The surface that this 84-residue minibinder covers on cytochrome c5 from Legionellaceae is built from helices and the loops around them. It offers aromatic, aliphatic and proline side chains for packing, interspersed with histidine, asparagine and glutamate. All structures and binding effects described here come from computation rather than experiment.

Target sequence: MRIHYTIYTLVFLLLQPVYAETHHPQEFLQSISGDKNEGKEIYNHFCVNCHASKPLIPLGAPRIGNEADWKVRLQQGMKVLFEHTNEGLNAMPPRGGCFECTDKQLKRAIKYMLPKQPKS

Starting binder: MKTAYSLEEAVRALREARESPRFETLRVYREGIEDIEEFIRELKRIIEASGFRLIERRLPDYNWLWVFDARGKPKLFISIQLSQ

Computed backbone of the complex, before any changes:
């Protein structure tokens, strides 16, 4: 018997659930930061649905590696190309939907989608 | 760009997107949504019941919905934050 344990059981009942967490940065983006294939990985996770050769979402986006699709966009210059990516253009959402990407990460994804043209 | 913290706000954005001549973007924040999977199920049901078509892609940190009218014109991109 009897009476001496009631006080500290009450203290435990006042522990609030601290399960409500603040918004965290993208875990995927953190896991690939600095990787050699960062641009490719961002493309595959965020861009591929519209920018693939046979896109899941056929919105007329320039297709990865397609010289003709990108030539017109590149004539406006890389600065304008990035500005349109950042702000969104037509049916492309701002930043391609990767709101947590850094500008550097977005530029790496864009470069991955461009036609490969370096010849020595 | 539009934001939502509840199903009511997301449905309002859907109604507004129907009337907009432009493609709209909605970010749904995880904060304040008790059951995110139930939220996503109910939002998808409402989108389809409203006569839209949708395409869904699940990413590790987002659930993405592209919303099209009956003619296939893109109307709304919804990015649903999955993690807190």
């Amino acid at each position: 018997m009897r009476i001496h344990y009631t006080i500290y059981t009450l203290v435990f009942l006042l522990l609030q659930p601290v399960y409500a967490e603040t918004h965290h940065p993208q875990e995927f983006l953190q896991s690939i930061s600095g990787d050699k294939n960062e641009g490719k990985e961002i493309y595959n996770h965020f861009c591929v649905n519209c920018h693939a050769s046979k896109p899941l979402i056929p919105l007329g986006a320039p297709r990865i590696g397609n010289e003709a699709d990108w030539k017109v966009r590149l004539q406006q210059g890389m600065k304008v190309l990035f500005e349109h990516t950042n702000e969104g253009l037509n049916a492309m959402p701002p930043r391609g939907g990767c709101f947590e990407c850094t500008d550097k990460q977005l530029k790496r994804a864009i470069k991955y989608m461009l036609p490969k043209q370096p010849k020595s | 760009m539009k934001t939502a913290y509840s199903l009511e706000e997301a449905v309002r954005a859907l109604r507004e997107a129907r009337e907009s001549p432009r493609f709209e973007t909605l970010r749904v924040y995880r904060e304040g949504i008790e059951d995110i999977e139930e939220f996503i199920r109910e939002l998808k049901r409402i989108i389809e019941a409203s006569g839209f078509r949708l395409i869904e892609r699940r990413l590790p940190d987002y659930n993405w919905l592209w919303v099209f009218d009956a003619r296939g014109k893109p109307k709304l991109f919804i990015s649903i934050q999955l993690s807190q």

Each mutant is made from the best design so far, called the parent, and compared with it.

## Positions 23 and 68

Changing phenylalanine 23 to isoleucine and phenylalanine 68 to glutamate is predicted to destabilize the complex. In the parent, loop residue Phe23 rests against target Asn90 and Ala91, and Phe68 on strand 4 meets target Leu59. Ile23 only grazes target Glu87, Glu68 finds no lasting partner, and the binder shifts. Lost nonpolar packing is a likely cost, though the edits cannot be separated.

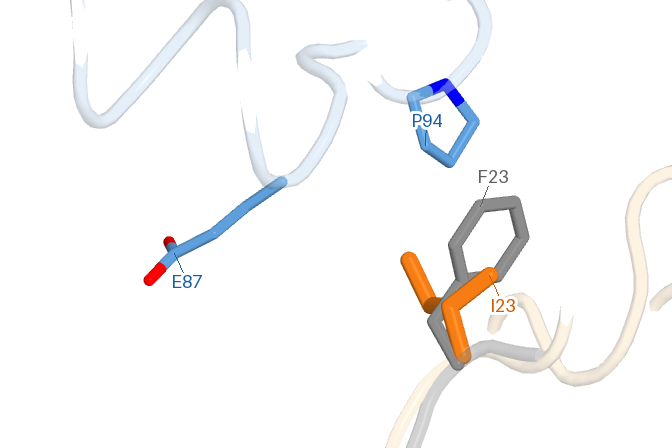
Phenylalanine 23 to isoleucine, with the parent overlaid on the new pose, the old side chain gray, the new one orange, and target Glu87 and Pro94 blue. Only one of the repeated predictions is pictured each time, with dashes for its possible hydrogen bonds; some don't hold up in repeat predictions, and the text doesn't count them.

## Positions 61 and 62

Aspartate 61 to glutamine, with tyrosine 62 to threonine, is disfavored by the calculation. Loop residue Asp61 has no consistent target contact here, while Tyr62 on strand 4 lies against target Phe46 and hydrogen-bonds to target Glu100. The mutant cannot be placed reliably, perhaps because threonine lacks the ring's reach.

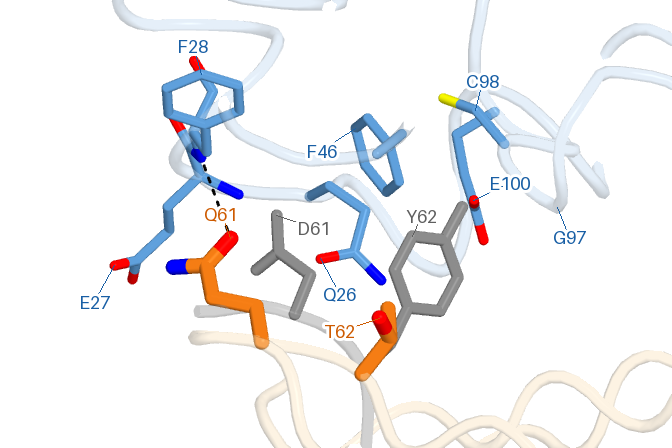
Aspartate 61 to glutamine and tyrosine 62 to threonine, near target Phe28, Phe46 and Glu100.

## Positions 25 and 77

Threonine 25 to glutamate and phenylalanine 77 to alanine are together computed to be strongly unfavorable. Thr25 on strand 2 touches target Pro94, and Phe77 on strand 5 covers target Pro93 and Gly97. No dependable binding mode emerges. This proline-rich loop probably suits neither an added charge nor the removal of a ring.

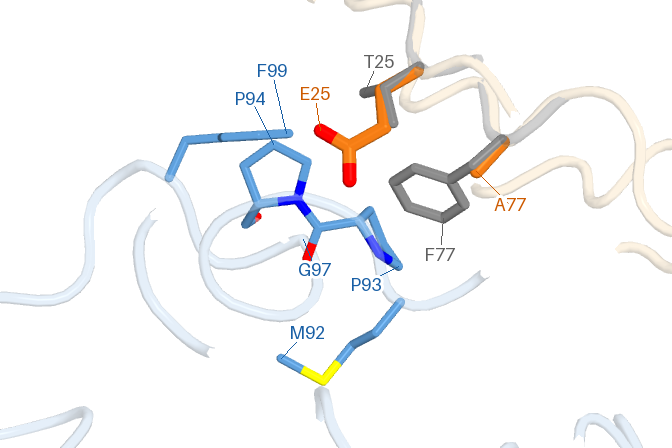
Threonine 25 to glutamate and phenylalanine 77 to alanine, overlaid on the parent's pose beside target Pro93, Pro94 and Gly97.

## Tryptophan at 68

Phenylalanine 68 to tryptophan is predicted to destabilize the complex. The parent's ring sits against target Leu59, but the mutant's placement is uncertain. The bulkier indole may fit poorly despite remaining aromatic.

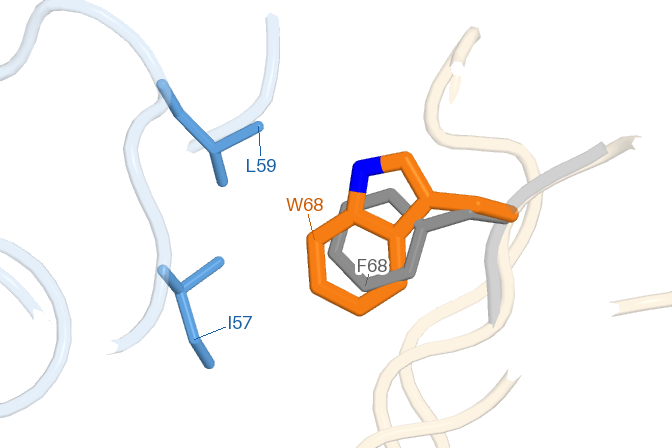
Phenylalanine 68 to tryptophan, overlaid on the parent's pose beside target Ile57 and Leu59.

## Methionine at 27

The calculation strongly disfavors arginine 27 to methionine. From strand 2, Arg27 lies along target Phe99 and forms a salt bridge with target Glu100. Methionine can mimic the nonpolar stem but carries no charge, which may explain why no well-defined complex results.

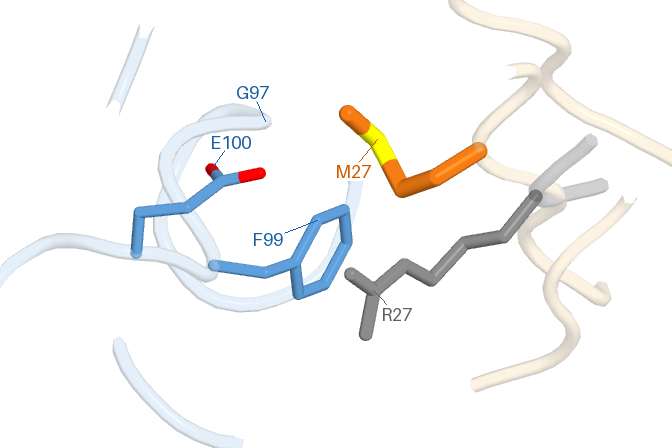
Arginine 27 to methionine, near target Phe99 and Glu100.

## Positions 27 and 62

Combining arginine 27 to phenylalanine with tyrosine 62 to lysine is computed to be highly unfavorable. Both original side chains engage target Glu100, and the mutant has no trustworthy orientation. A positive charge at binder position 62 apparently cannot compensate for their loss.

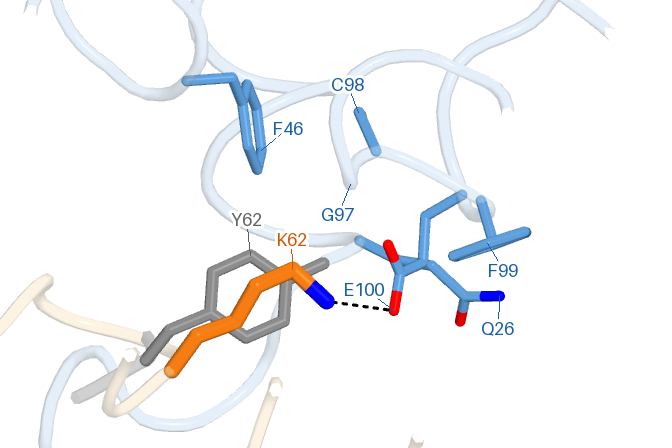
Tyrosine 62 to lysine, near target Phe46, Phe99 and Glu100.

## Positions 77 and 83

Phenylalanine 77 to tyrosine, with serine 83 to aspartate, is predicted to stabilize the complex greatly. Tyr77 keeps the contact with target Pro93 but not Gly97. In the binder's tail, Ser83 only brushes target His23, whereas Asp83 settles against target His24. Binder Arg57 also gains target Leu56, while some packing on target His45 and Phe46 disappears. A carboxylate beside histidine may help, but neither edit is isolated. This mutant becomes the parent.

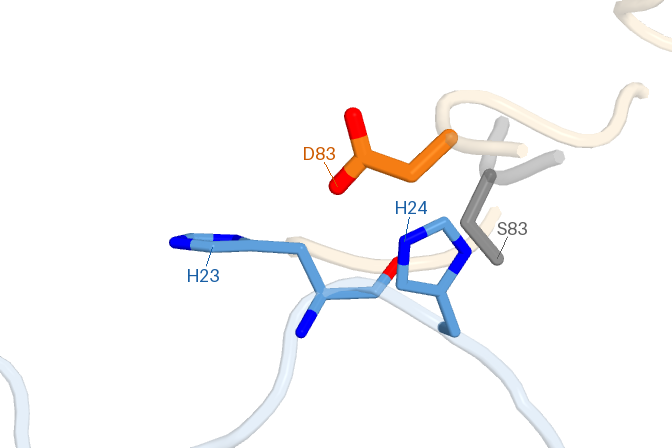
Serine 83 to aspartate, near target His23 and His24.

## Positions 27 and 81

Arginine 27 to isoleucine, with glutamine 81 to glutamate, is strongly disfavored by the calculation. Ile27 still meets target Phe99 but cannot pair with Glu100. Binder position 81, on strand 5, skims target Pro25 before and after, and contacts elsewhere with target Leu56 and His45 vanish. As with methionine, the missing salt bridge is the likeliest cause.

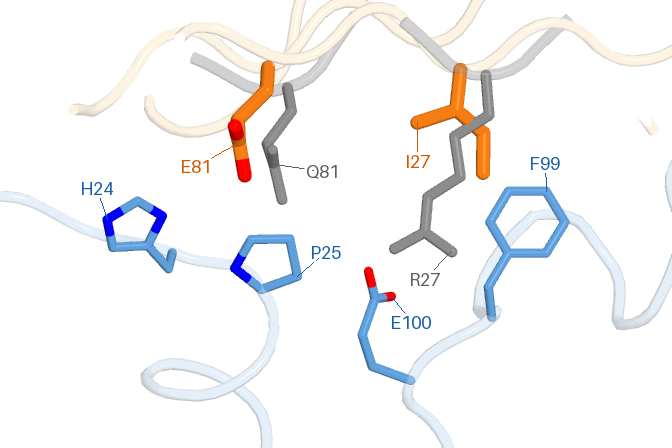
Arginine 27 to isoleucine and glutamine 81 to glutamate, with target His24, Pro25, Phe99 and Glu100.

## Valine at 68

Phenylalanine 68 to valine is computed to be very unfavorable. The ring near target Leu59 gives way to a short branched group, and the binding mode becomes uncertain. With charged, larger and smaller replacements all faring worse, phenylalanine's shape may matter, either at the interface or within the binder's fold.

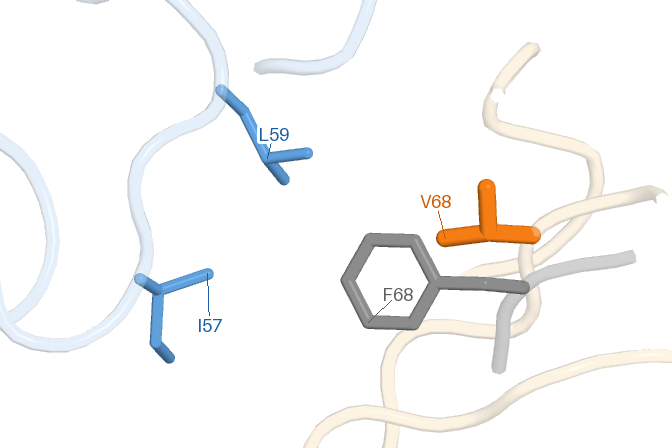
Phenylalanine 68 to valine, near target Ile57 and Leu59.

## Alanine at 64

Tryptophan 64 to alanine is computed to be favorable. Trp64 on strand 4 presses against target Phe46, while Ala64 makes no persistent contact. Binder Tyr62 trades its hydrogen bond with target Glu100 for one to the backbone of target His45. Binder Asp83 replaces packing with a backbone hydrogen bond to target His24, and binder Arg57 leaves target Leu56. Removing bulk may let neighboring residues seat better. The edit is carried forward.

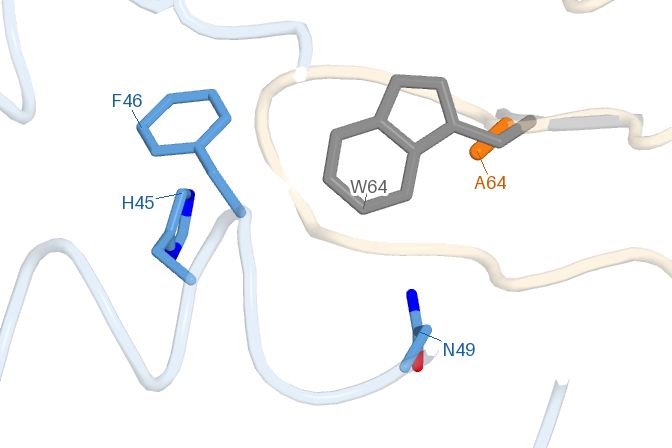
Tryptophan 64 to alanine, near target His45, Phe46 and Asn49.

## Positions 74 and 81

Proline 74 to valine, with glutamine 81 to glutamate, is favored by the calculation. Loop residue Val74 retains target Leu59 but loses Ala91. In this parent, Gln81 touches target His24 and hydrogen-bonds to its backbone; Glu81 bonds to the side chain instead. Binder Arg30 also reaches that histidine, while binder Asp83 loses its bond there and binder Phe68 parts from target Leu59. The carboxylate–imidazole pairing may contribute, although the credit cannot be divided. Both edits enter the parent.

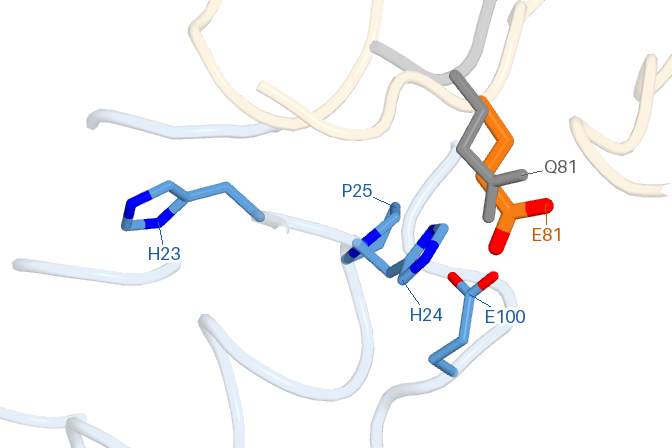
Glutamine 81 to glutamate, near target His23, His24 and Pro25.

## Glutamine at 57

Arginine 57 to glutamine is predicted to destabilize the complex severely. From strand 3, Arg57 hydrogen-bonds to target Asn49 and the backbone of target Asn44. Gln57 still touches Asn49 but makes neither bond, probably because it is too short. Binder Trp66 exchanges target Asn49 for Cys50, Leu59 and Pro93, evidently without making up the loss.

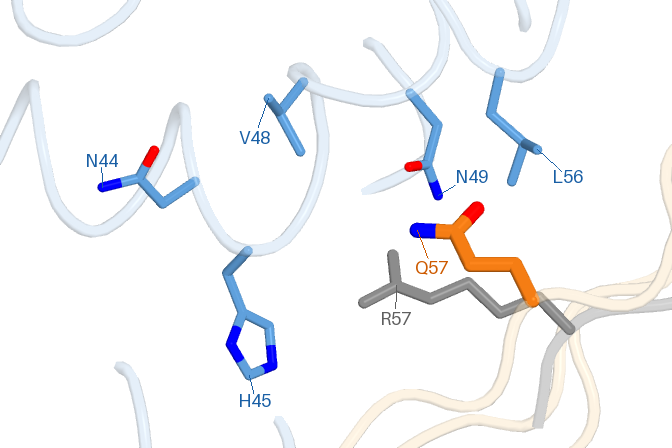
Arginine 57 to glutamine, near target Asn44 and Asn49.

## Asparagine at 61

Aspartate 61 to asparagine is computed to be strongly unfavorable. In the current parent, Asp61 nestles among target His23, His24, Pro25 and His45, hydrogen-bonding to the last. The mutant has no reliable placement. Since asparagine is nearly the same size, the carboxylate's charge or its ability to accept hydrogen bonds probably matters.

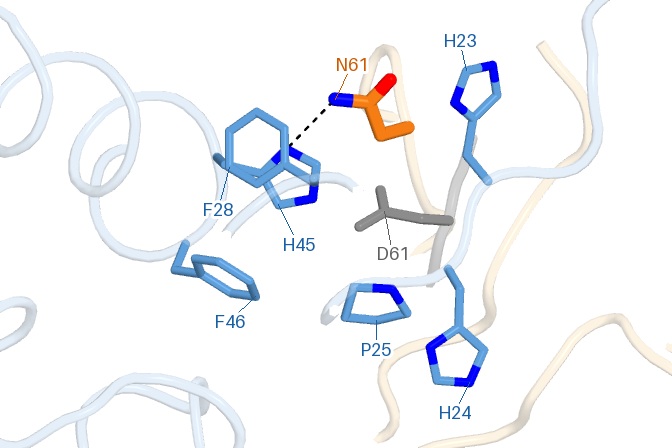
Aspartate 61 to asparagine, among target His23, His24, Pro25 and His45.

## Positions 57 and 59

Arginine 57 to serine, with leucine 59 to valine, is heavily disfavored by the calculation. No convincing complex forms in the model. Serine presumably cannot span target Asn44 and Asn49, and shortening loop residue Leu59 of the binder may also loosen its contact with target His45.

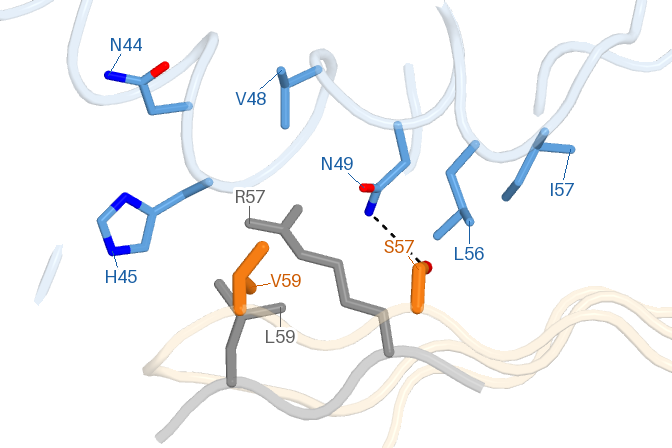
Arginine 57 to serine and leucine 59 to valine, near target Asn44, His45 and Asn49.

## Positions 23 and 84

Phenylalanine 23 to methionine, with glutamine 84 to arginine, is computed to be roughly neutral. Met23 covers target Ala91 and Pro93 as the ring does. At the binder's end, Gln84 glances off target Glu21 and His23, whereas Arg84 contacts target His24 and makes a backbone hydrogen bond with it. Binder Val74 regains target Ala91, but binder Arg30 loses target His24. The gains and losses may cancel, and the parent stays.

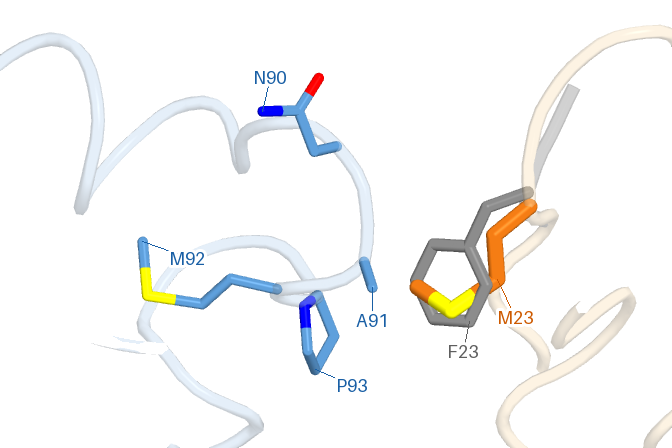
Phenylalanine 23 to methionine, near target Ala91 and Pro93.

## Positions 55 and 57

Isoleucine 55 to valine, with arginine 57 to glutamine, is predicted to destabilize the complex greatly. Ile55 on strand 3 lies against target Leu56 and Ile57, while the mutant's orientation is unresolved. The glutamine edit is very costly alone, so valine's effect cannot be judged.

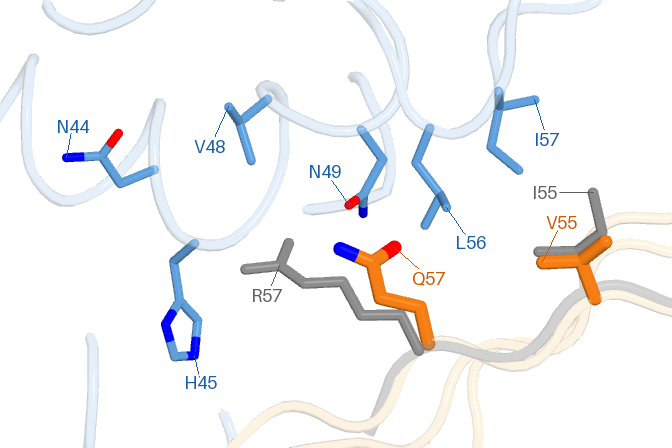
Isoleucine 55 to valine and arginine 57 to glutamine, overlaid on the parent's pose beside target Asn44, Asn49, Leu56 and Ile57.

## What the target favors

The best design carries phenylalanine 77 to tyrosine, serine 83 to aspartate, tryptophan 64 to alanine, proline 74 to valine and glutamine 81 to glutamate. Its interface is confidently modelled, and its complex is predicted to be far more stable than the starting one.

Final binder: MKTAYSLEEAVRALREARESPRFETLRVYREGIEDIEEFIRELKRIIEASGFRLIERRLPDYNALWVFDARGKVKLYISIELDQ

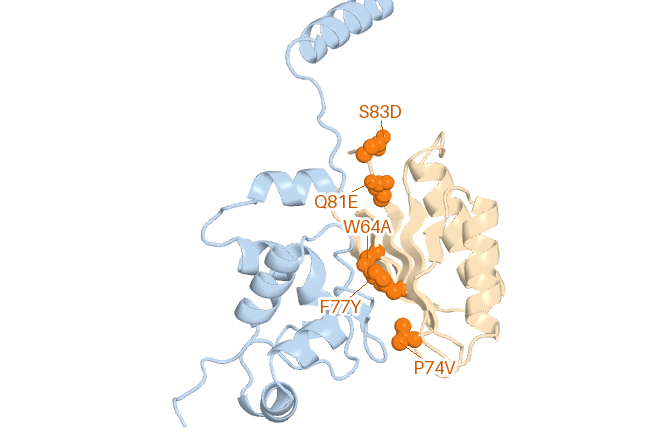
The final complex, with the target pale blue, the binder pale orange and the side chains that differ from the start as orange spheres.

The predictions favor arginine at binder position 27, paired with target Glu100, and at 57, hydrogen-bonded to the helix bearing target Asn44 and Asn49. Near the target's histidines they favor aspartate at binder position 61 and, on the weaker evidence of paired edits, acids at 81 and 83.

Packing surrounds these polar anchors: binder Tyr62 on target Phe46, binder Tyr77 on target Pro93, and binder Ile55 and Trp66 on target Ile57. In the binder, the calculation prefers phenylalanine at 68 and alanine over tryptophan at 64, and appears to accept phenylalanine or methionine at 23. The edits to avoid are those that neutralize 27, 57 or 61, replace Phe68 or, less certainly, remove the rings at 62 and 77.